Side-chain swaps in a minibinder against a Roadblock/LC7 domain protein

The target was a Roadblock/LC7 domain protein from Rhodobacterales.

Target sequence: MSLSERLDELRHVVPSCTLASFGDISTGLALRTSASDLYKQEYLDEVLRQASANFELSDLMSDDNDLVILAMPDEIRIFVRSLADNPDVVCCICDEASDVSLATRSARNILSDLAGAM

Starting binder sequence: SSKVRFIEFVGKYEDPKLKSAAEEIRAALAKIPKDATDEEIAEAIKEAKRSAYESSNLSEEEKKEFAEEARKEAFSQ

Predicted structure:
């Protein structure tokens, strides 16, 4: 199953998930995206840059942070990075009624599988 | 453990009623135990929002403004 197909699967099984993106946290570039709507590339890259900025902030508090959750009134953003020595990140954007733990597990599985493929 | 995480509520507000709701949510998120499971984190976020909406008695218009301002803030960093 391709990375794009795995992102599509995540977005469809996680309730209210409207965007699932894979990217490079060191460059802030979105490399593969599954979305319920058409988004401009600059929006997708902004999401990756947001993930990068929040992981930089979280690193000030702990070296082992693999998860950032940004809660908003009607949206939840879930950023998961690889703890392997690579810059891989999965970003999920979900509406108010979401399964955060399913999104997190699914994202970790994608990242783990990519790291193991080396 | 591999479940180290960073949880934050996004939104800055001038309206005192909305600001108070946001501060209540942030305080609740700050109390989430370090050893909370992903399921416990998800429930804590949901409960923090529910409690803040109840205690602040937000109207539907105020809930809409609450969400819109958070989205604007999300891309101002």
């Amino acid at each position: 199953m391709s990375l794009s197909e795995r992102l599509d699967e995540l977005r469809h099984v996680v309730p209210s998930c409207t965007l699932a993106s894979f990217g490079d946290i060191s460059t802030g570039l979105a490399l593969r995206t599954s979305a319920s709507d058409l988004y401009k590339q600059e929006y997708l890259d902004e999401v990756l840059r947001q993930a990068s900025a929040n992981f930089e902030l979280s690193d000030l508090m702990s070296d082992d942070n693999d998860l950032v959750i940004l809660a908003m009134p009607d949206e939840i953003r879930i950023f998961v990075r690889s703890l392997a020595d690579n810059p891989d990140v999965v970003c999920c954007i979900c509406d108010e009624a979401s399964d955060v733990s399913l999104a997190t597990r699914s994202a970790r599985n994608i990242l783990s599988d990519l790291a193991g493929a080396m | 453990s591999s479940k180290v995480r960073f949880i934050e509520f996004v939104g800055k507000y001038e309206d005192p009623k909305l600001k108070s709701a946001a501060e209540e949510i942030r305080a609740a998120l700050a109390k989430i135990p370090k050893d909370a499971t992903d399921e416990e984190i998800a429930e804590a976020i949901k409960e923090a929002k529910r409690s803040a909406y109840e205690s602040s008695n937000l109207s539907e218009e105020e809930k809409k403004e609450f969400a819109e301002e958070a989205r604007k803030e999300a891309f101002s960093q």

All structures and effects on binding were computed rather than measured, and reflect how a structure prediction model judged the interface.

1. The swap E8H fell in the binder's strand, where Glu8 formed backbone hydrogen bonds with target Ile69 and Ala71. Predicted binding was essentially unchanged, and the starting design remained the parent. His8 kept those bonds and also rested against target Leu70, while binder Arg71 lost its salt bridge to target Glu75. Strands pair through their main chains, which probably explained the tolerance for a different side chain.

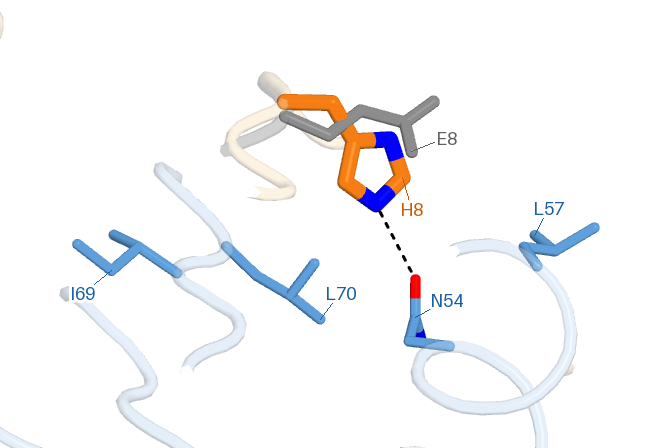
E8H beside target Asn54, Leu57, Ile69 and Leu70, with the old side chain in gray, the new one in orange and target residues in blue. These views use one predicted model apiece and draw its polar contacts as dashes; the description keeps to bonds found in a majority of the models.

2. V4Y+I45V changed binder Val4, a loop residue lying against target Asn65, and Ile45, which only grazed target Ile69, Ala71 and Ile76 from the second helix. The pair was predicted to impair binding and was dropped. Tyr4 lay against target Met61 and Asp63 instead of Asn65, and Val45 touched target Ala71. Both new residues found partners, so the contacts did not explain the loss.

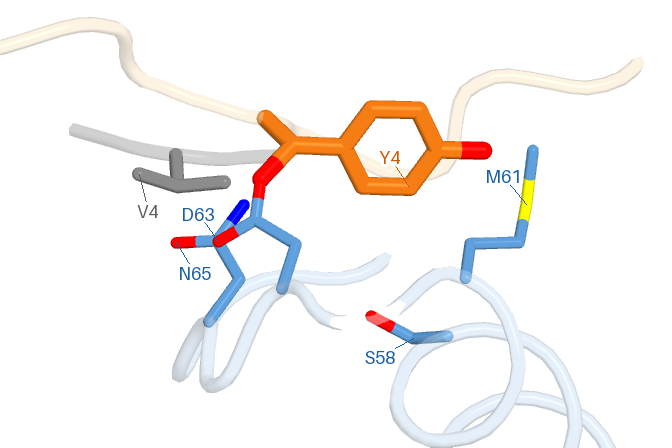
V4Y near target Ser58, Met61, Asp63 and Asn65, with the old binder overlaid on the new pose.

3. R5F+E8Q replaced binder Arg5, which leaned on target Leu67, and Glu8, paired by its backbone with target Ile69 and Ala71. Predicted binding was improved, and this mutant became the parent. Phe5 and Gln8 kept the same partners. Elsewhere, binder Lys3 gained a salt bridge to target Asp66, and binder Asp38 and Ile45 reached target Thr104 and Ala97, respectively, although binder Lys49 and Tyr53 lost hydrogen bonds to the target backbone. A phenyl ring may have suited the nonpolar Leu67 better than arginine did, and removing the glutamate's charge may have helped against an acidic target, but neither swap was tested alone.

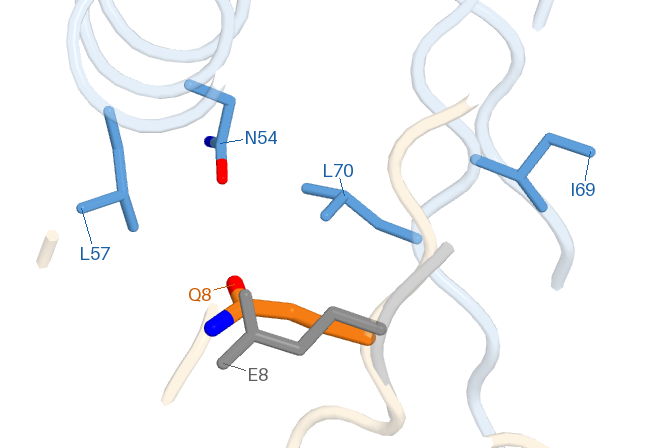
E8Q with target Asn54, Leu57, Ile69 and Leu70.

4. Q8I put a branched hydrocarbon in place of binder Gln8, whose backbone bonded to target Ile69 and Ala71. The swap was predicted to impair binding, so glutamine stayed. Ile8 preserved the pairing and touched target Leu70, but binder Val10 lost its own contact with that leucine, and binder Ile45 shifted from target Ala97 to Ile69. Although isoleucine generally suits strands, here it may have disturbed neighboring packing more than it added to it.

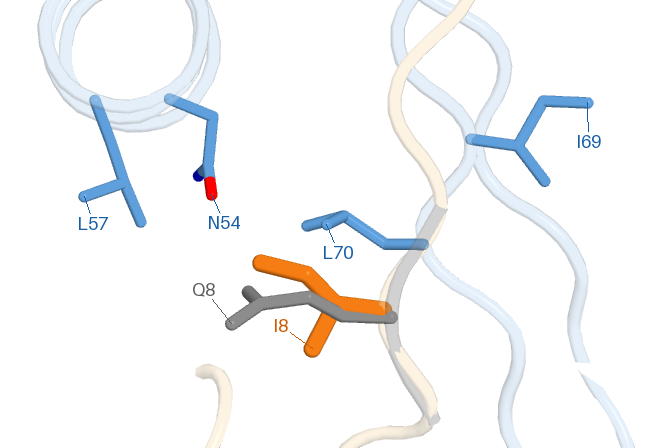
Q8I alongside target Asn54, Leu57, Ile69 and Leu70.

5. V4P introduced proline at binder Val4, which in this parent touched target Ser62. It made no appreciable difference to predicted binding and was not kept. Pro4 settled against target Asn65, and the salt bridge from binder Lys3 to target Asp66 disappeared. The loop seemed to tolerate a constrained backbone, and that bridge probably contributed little.

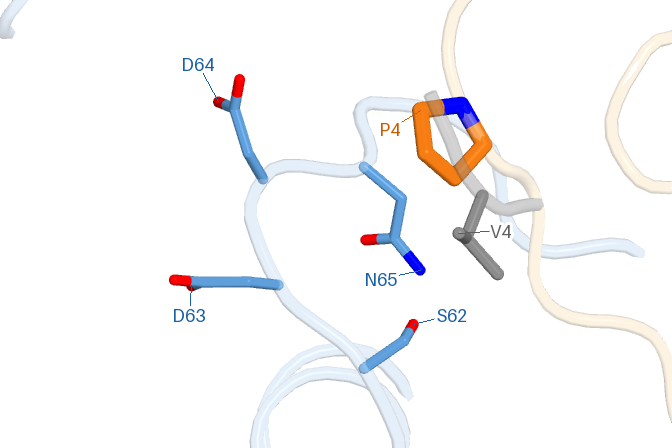
V4P next to target Ser62, Asp63, Asp64 and Asn65.

6. F6G removed the side chain of binder Phe6, a strand residue whose ring lay on target Leu57, Ser58 and Val68 and whose backbone paired with target Leu67 and Ile69. Predicted binding was reduced, and the parent was retained. Gly6 kept only the bond to Ile69, and new contacts from binder Gln8 to target Asn54 and Leu70 did not compensate. Glycine probably both left the target surface uncovered and loosened the strand.

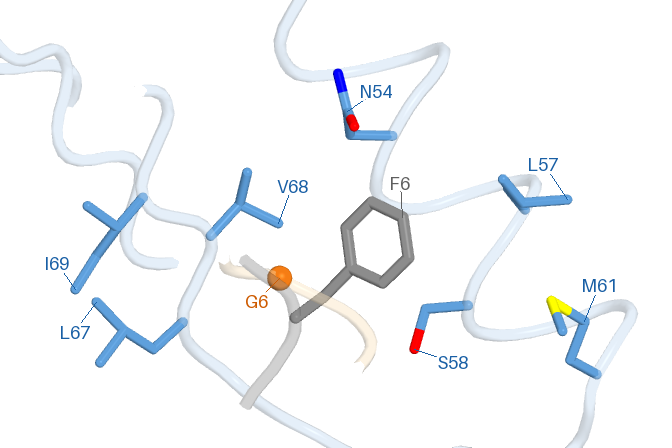
F6G facing target Leu57, Ser58, Leu67, Val68 and Ile69.

7. F6I+F66Y exchanged the same ring, on target Leu57, Ser58 and Val68, for isoleucine and added a hydroxyl to binder Phe66, which met target Pro73 from the third helix. Predicted binding was greatly reduced, and the mutant was discarded. The binder could no longer be placed reliably, so no new contacts could be read. Isoleucine may have fitted position 6 poorly, but its effect could not be separated from that of the tyrosine.

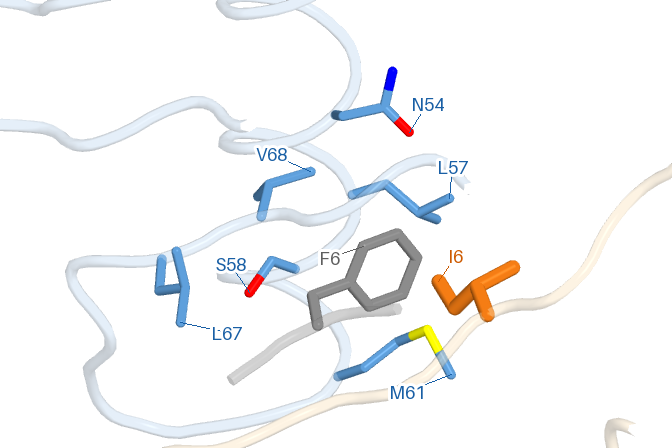
F6I overlaid on the earlier design's pose, near target Leu57, Ser58, Met61 and Val68.

8. F6I+Y53W+A74P+Q77S again changed binder Phe6, along with Ala74, which touched target Met72, and binder Tyr53 and Gln77, which just brushed target Pro73 and Gln50, respectively. The combination was predicted to impair binding severely and was set aside. No dependable arrangement of the complex emerged. The recurrence of F6I cast suspicion on it, although proline, which lacks a backbone amide hydrogen, could also have disrupted the third helix.

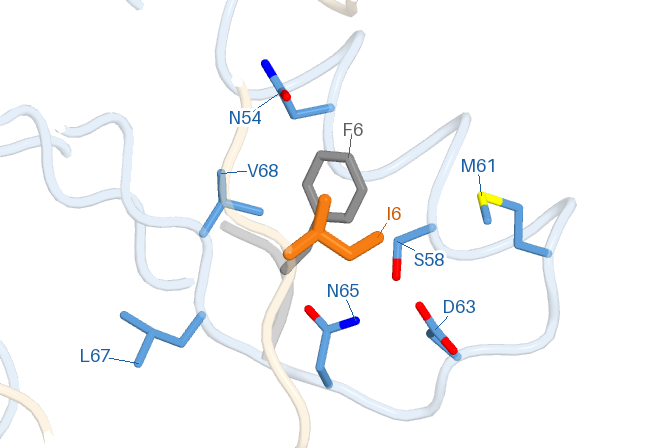
F6I with target Ser58, Met61, Asp63, Asn65, Leu67 and Val68.

9. A74L enlarged binder Ala74, which lay against target Met72 near the end of the third helix. This swap was predicted to improve binding and was carried forward. Leu74 kept Met72 and extended to target Gln50 and Arg77, while the bridge from binder Lys3 to target Asp66 was lost. Leucine probably filled space that a methyl group could not, since even glutamine and arginine offer nonpolar stems for packing.

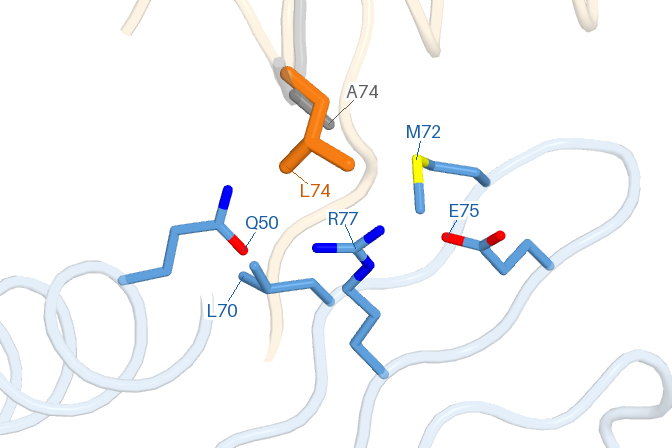
A74L among target Gln50, Leu70, Met72, Glu75 and Arg77.

10. Y53W+L74N altered binder Tyr53, in marginal contact with target Pro73, and Leu74, seated on target Gln50, Met72 and Arg77. Predicted binding was sharply reduced, and the parent stood. Trp53 pressed against Pro73, but Asn74 lost Met72 and scarcely reached Gln50 or Arg77. Binder Lys49 also lost a hydrogen bond to the backbone of target Pro73. A short polar residue at a packing site was a plausible cause, though the tryptophan could not be excluded.

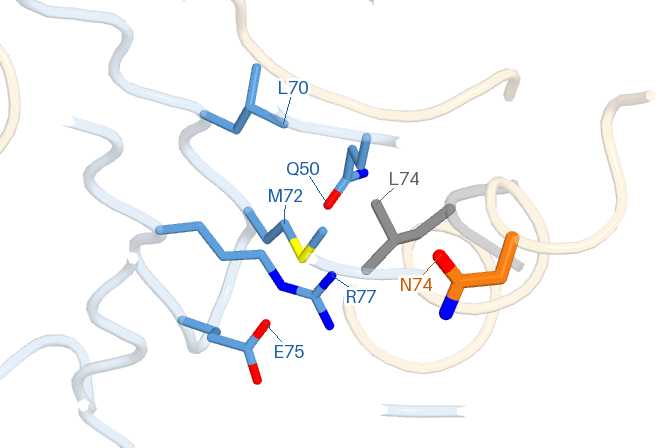
L74N among target Gln50, Leu70, Met72, Glu75 and Arg77.

11. V4R+F5L+F9W+L74Y changed binder Val4 and Phe5, on target Asp63 and Leu67, respectively; binder Phe9, on target Ala71, Met72 and Pro73; and binder Leu74, on target Gln50, Met72 and Arg77. Together they were predicted to impair binding, and none was kept. Arg4 moved to target Asn65, Leu5 added target Ile69, Trp9 held the same partners, and Tyr74 added a hydrogen bond to target Arg77. These apparently richer contacts did not account for the result.

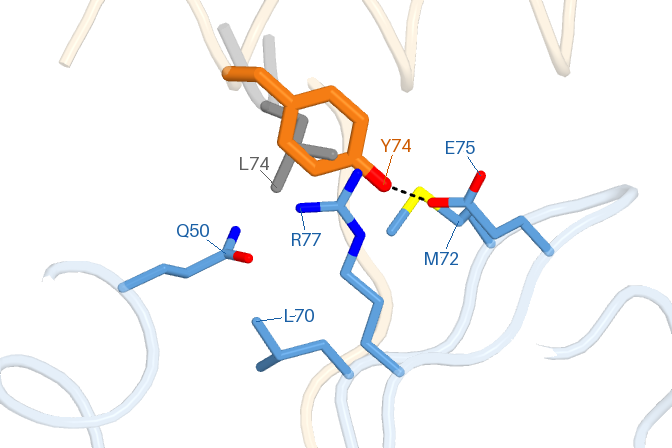
L74Y near target Gln50, Leu70, Met72, Glu75 and Arg77.

12. A42D+R71Y replaced binder Ala42, which touched target Val100 from the second helix, and binder Arg71, which formed a salt bridge with target Asp74. Predicted binding stayed about level, leaving the parent in place. Asp42 met target Val100 and the like-charged Asp99, while Tyr71 lost the bridge and made only glancing contacts. Gains elsewhere, including a hydrogen bond from binder Lys46 to the backbone of target Ser98, may have offset these costs, or the charges may have mattered little.

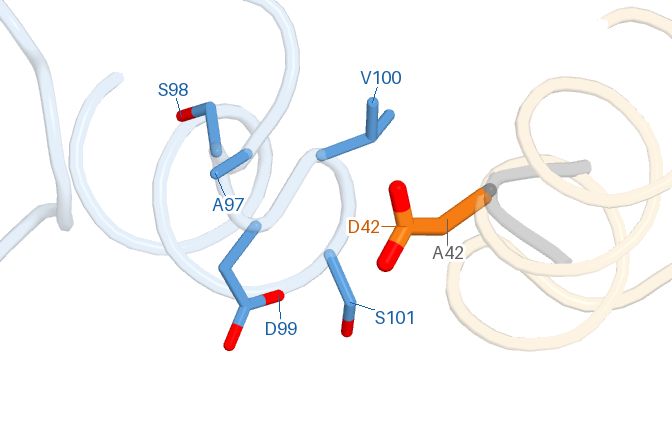
A42D opposite target Ala97, Ser98, Asp99, Val100 and Ser101.

13. A42L placed a larger nonpolar group at binder Ala42, opposite target Val100. Predicted binding was reduced, and the swap was rejected. Leu42 still touched only Val100, and binder Lys46 took over from Ile45 against target Ala97. The added bulk reached no new partner and may have nudged the helix, without the extra hydrogen bond seen in the aspartate mutant.

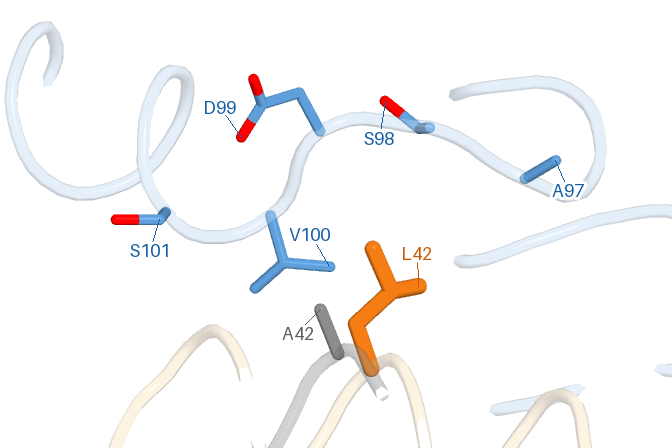
A42L opposite target Ala97, Ser98, Asp99, Val100 and Ser101.

14. S2H+D38N+A67R+R71Y involved binder Ser2, which had no lasting partner, and Asp38, which touched target Ser101 and Thr104 and formed a salt bridge with Arg108. Binder Ala67 and Arg71 both met target Asp74, the latter through a salt bridge. The mutant was predicted to impair binding and went no further. Asn38 kept its packing but lost the bridge, Arg67 took over the charge pairing with Asp74, and Tyr71 touched target Met72 and hydrogen-bonded to Glu75. Losing the charge opposite Arg108 was a reasonable suspect, though it was never isolated.

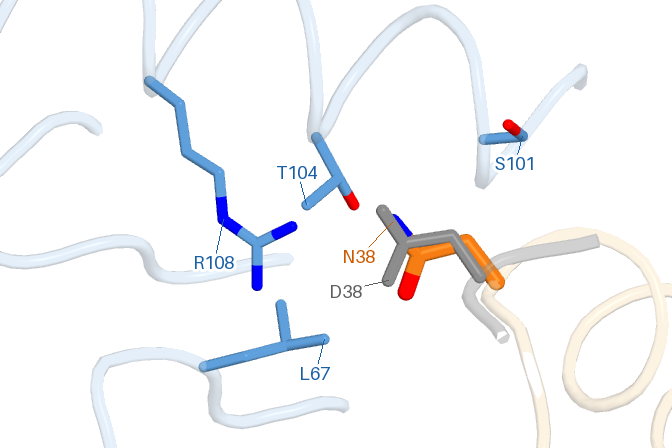
D38N with target Leu67, Ser101, Thr104 and Arg108.

15. F6L+F9M+I45M+A67Y replaced both rings of the binder's strand, Phe6 on target Leu57, Ser58 and Val68 and Phe9 on target Ala71, Met72 and Pro73. It also changed binder Ile45 and Ala67, which touched target Ala97 and Asp74, respectively. Predicted binding was reduced by a wide margin, and the parent was kept. The binder's placement was too uncertain to interpret. Removing both rings may have undermined the strand's packing, but no single swap could be blamed.

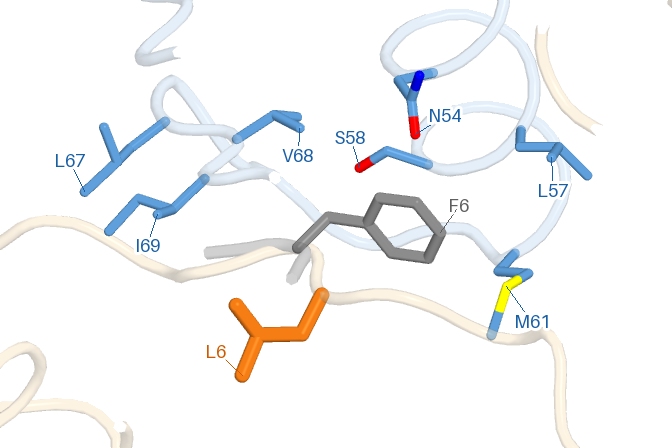
F6L near target Leu57, Ser58, Met61, Leu67 and Val68.

16. V4K+F6K+D38E+A42G changed binder Val4, on target Asp63, and binder Phe6, on target Leu57, Ser58 and Val68. In the binder's second helix it changed Asp38, which met target Ser101, Thr104 and Arg108, and Ala42, which met target Val100. Predicted binding was improved, making this mutant the parent. Lys4 formed a salt bridge with target Asp64. Lys6 preserved the backbone pairing but left the ring's former partners, lying against target Asp63 and Asn65 and forming a salt bridge with Asp63. Glu38 retained the aspartate's contacts, Gly42 hardly touched the target, and binder Gln8 gained target Asn54 and Leu70. Lysine's length and charge probably gave position 6 an alternative hold on the acidic loop that glycine, isoleucine and leucine could not offer, although the gain belonged to the four swaps together.

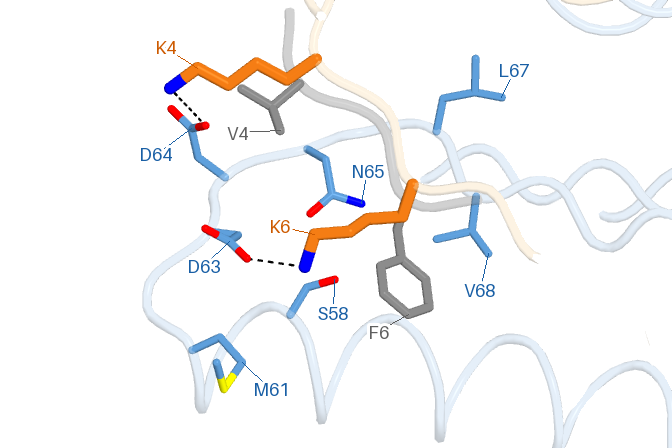
F6K and V4K with target Ser58, Met61, Asp63, Asp64, Asn65 and Val68.

17. L74V shortened binder Leu74, which rested on target Gln50, Met72 and Arg77. Predicted binding was practically unchanged, and leucine was retained. Val74 still packed against Met72 and Arg77, and its backbone hydrogen-bonded to Gln50. A smaller branched hydrocarbon apparently covered enough of this site.

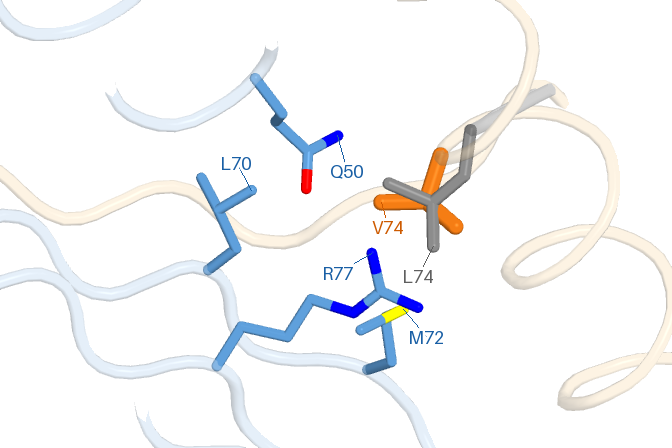
L74V beside target Gln50, Leu70, Met72 and Arg77.

The best design overall was mutant 16, which carried V4K+R5F+F6K+E8Q+D38E+A42G+A74L relative to the start. Its predicted binding was greatly improved over that of the starting design, and its interface was modelled with confidence.

Final binder sequence: SSKKFKIQFVGKYEDPKLKSAAEEIRAALAKIPKDATEEEIGEAIKEAKRSAYESSNLSEEEKKEFAEEARKELFSQ

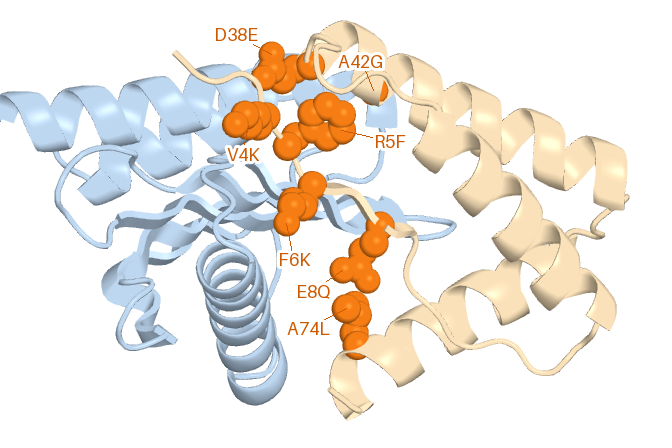
The final complex, with the target in pale blue, the binder in pale orange and side chains that differ from the start as orange spheres.

The predictions favored a binder whose backbone at positions 6, 8 and 10 paired with target Leu67, Ile69 and Ala71, while nonpolar binder residues Phe5, Ile7, Phe9 and Val10 covered the target from Leu67 to Pro73. Position 6 appeared to need a side chain with a partner of its own, either phenylalanine against target Leu57 and Val68 or, in the best combination, lysine working beside binder Lys4 on target Asp63 and Asp64. At binder position 8, polar glutamine was preferred to isoleucine.

On the binder's helices, the predictions favored leucine or valine at position 74, against target Met72 and Arg77, with binder Phe66 and Ala70 retained around target Pro73. More tentatively, they favored an acid at position 38 facing target Arg108 and a small residue at position 42. The clearest choices to avoid in the binder were glycine at 6, isoleucine at 8 and leucine at 42, each predicted to impair binding on its own. Isoleucine or leucine at 6, tryptophan at 53 and asparagine or proline at 74 accompanied the largest predicted losses, though always alongside other swaps.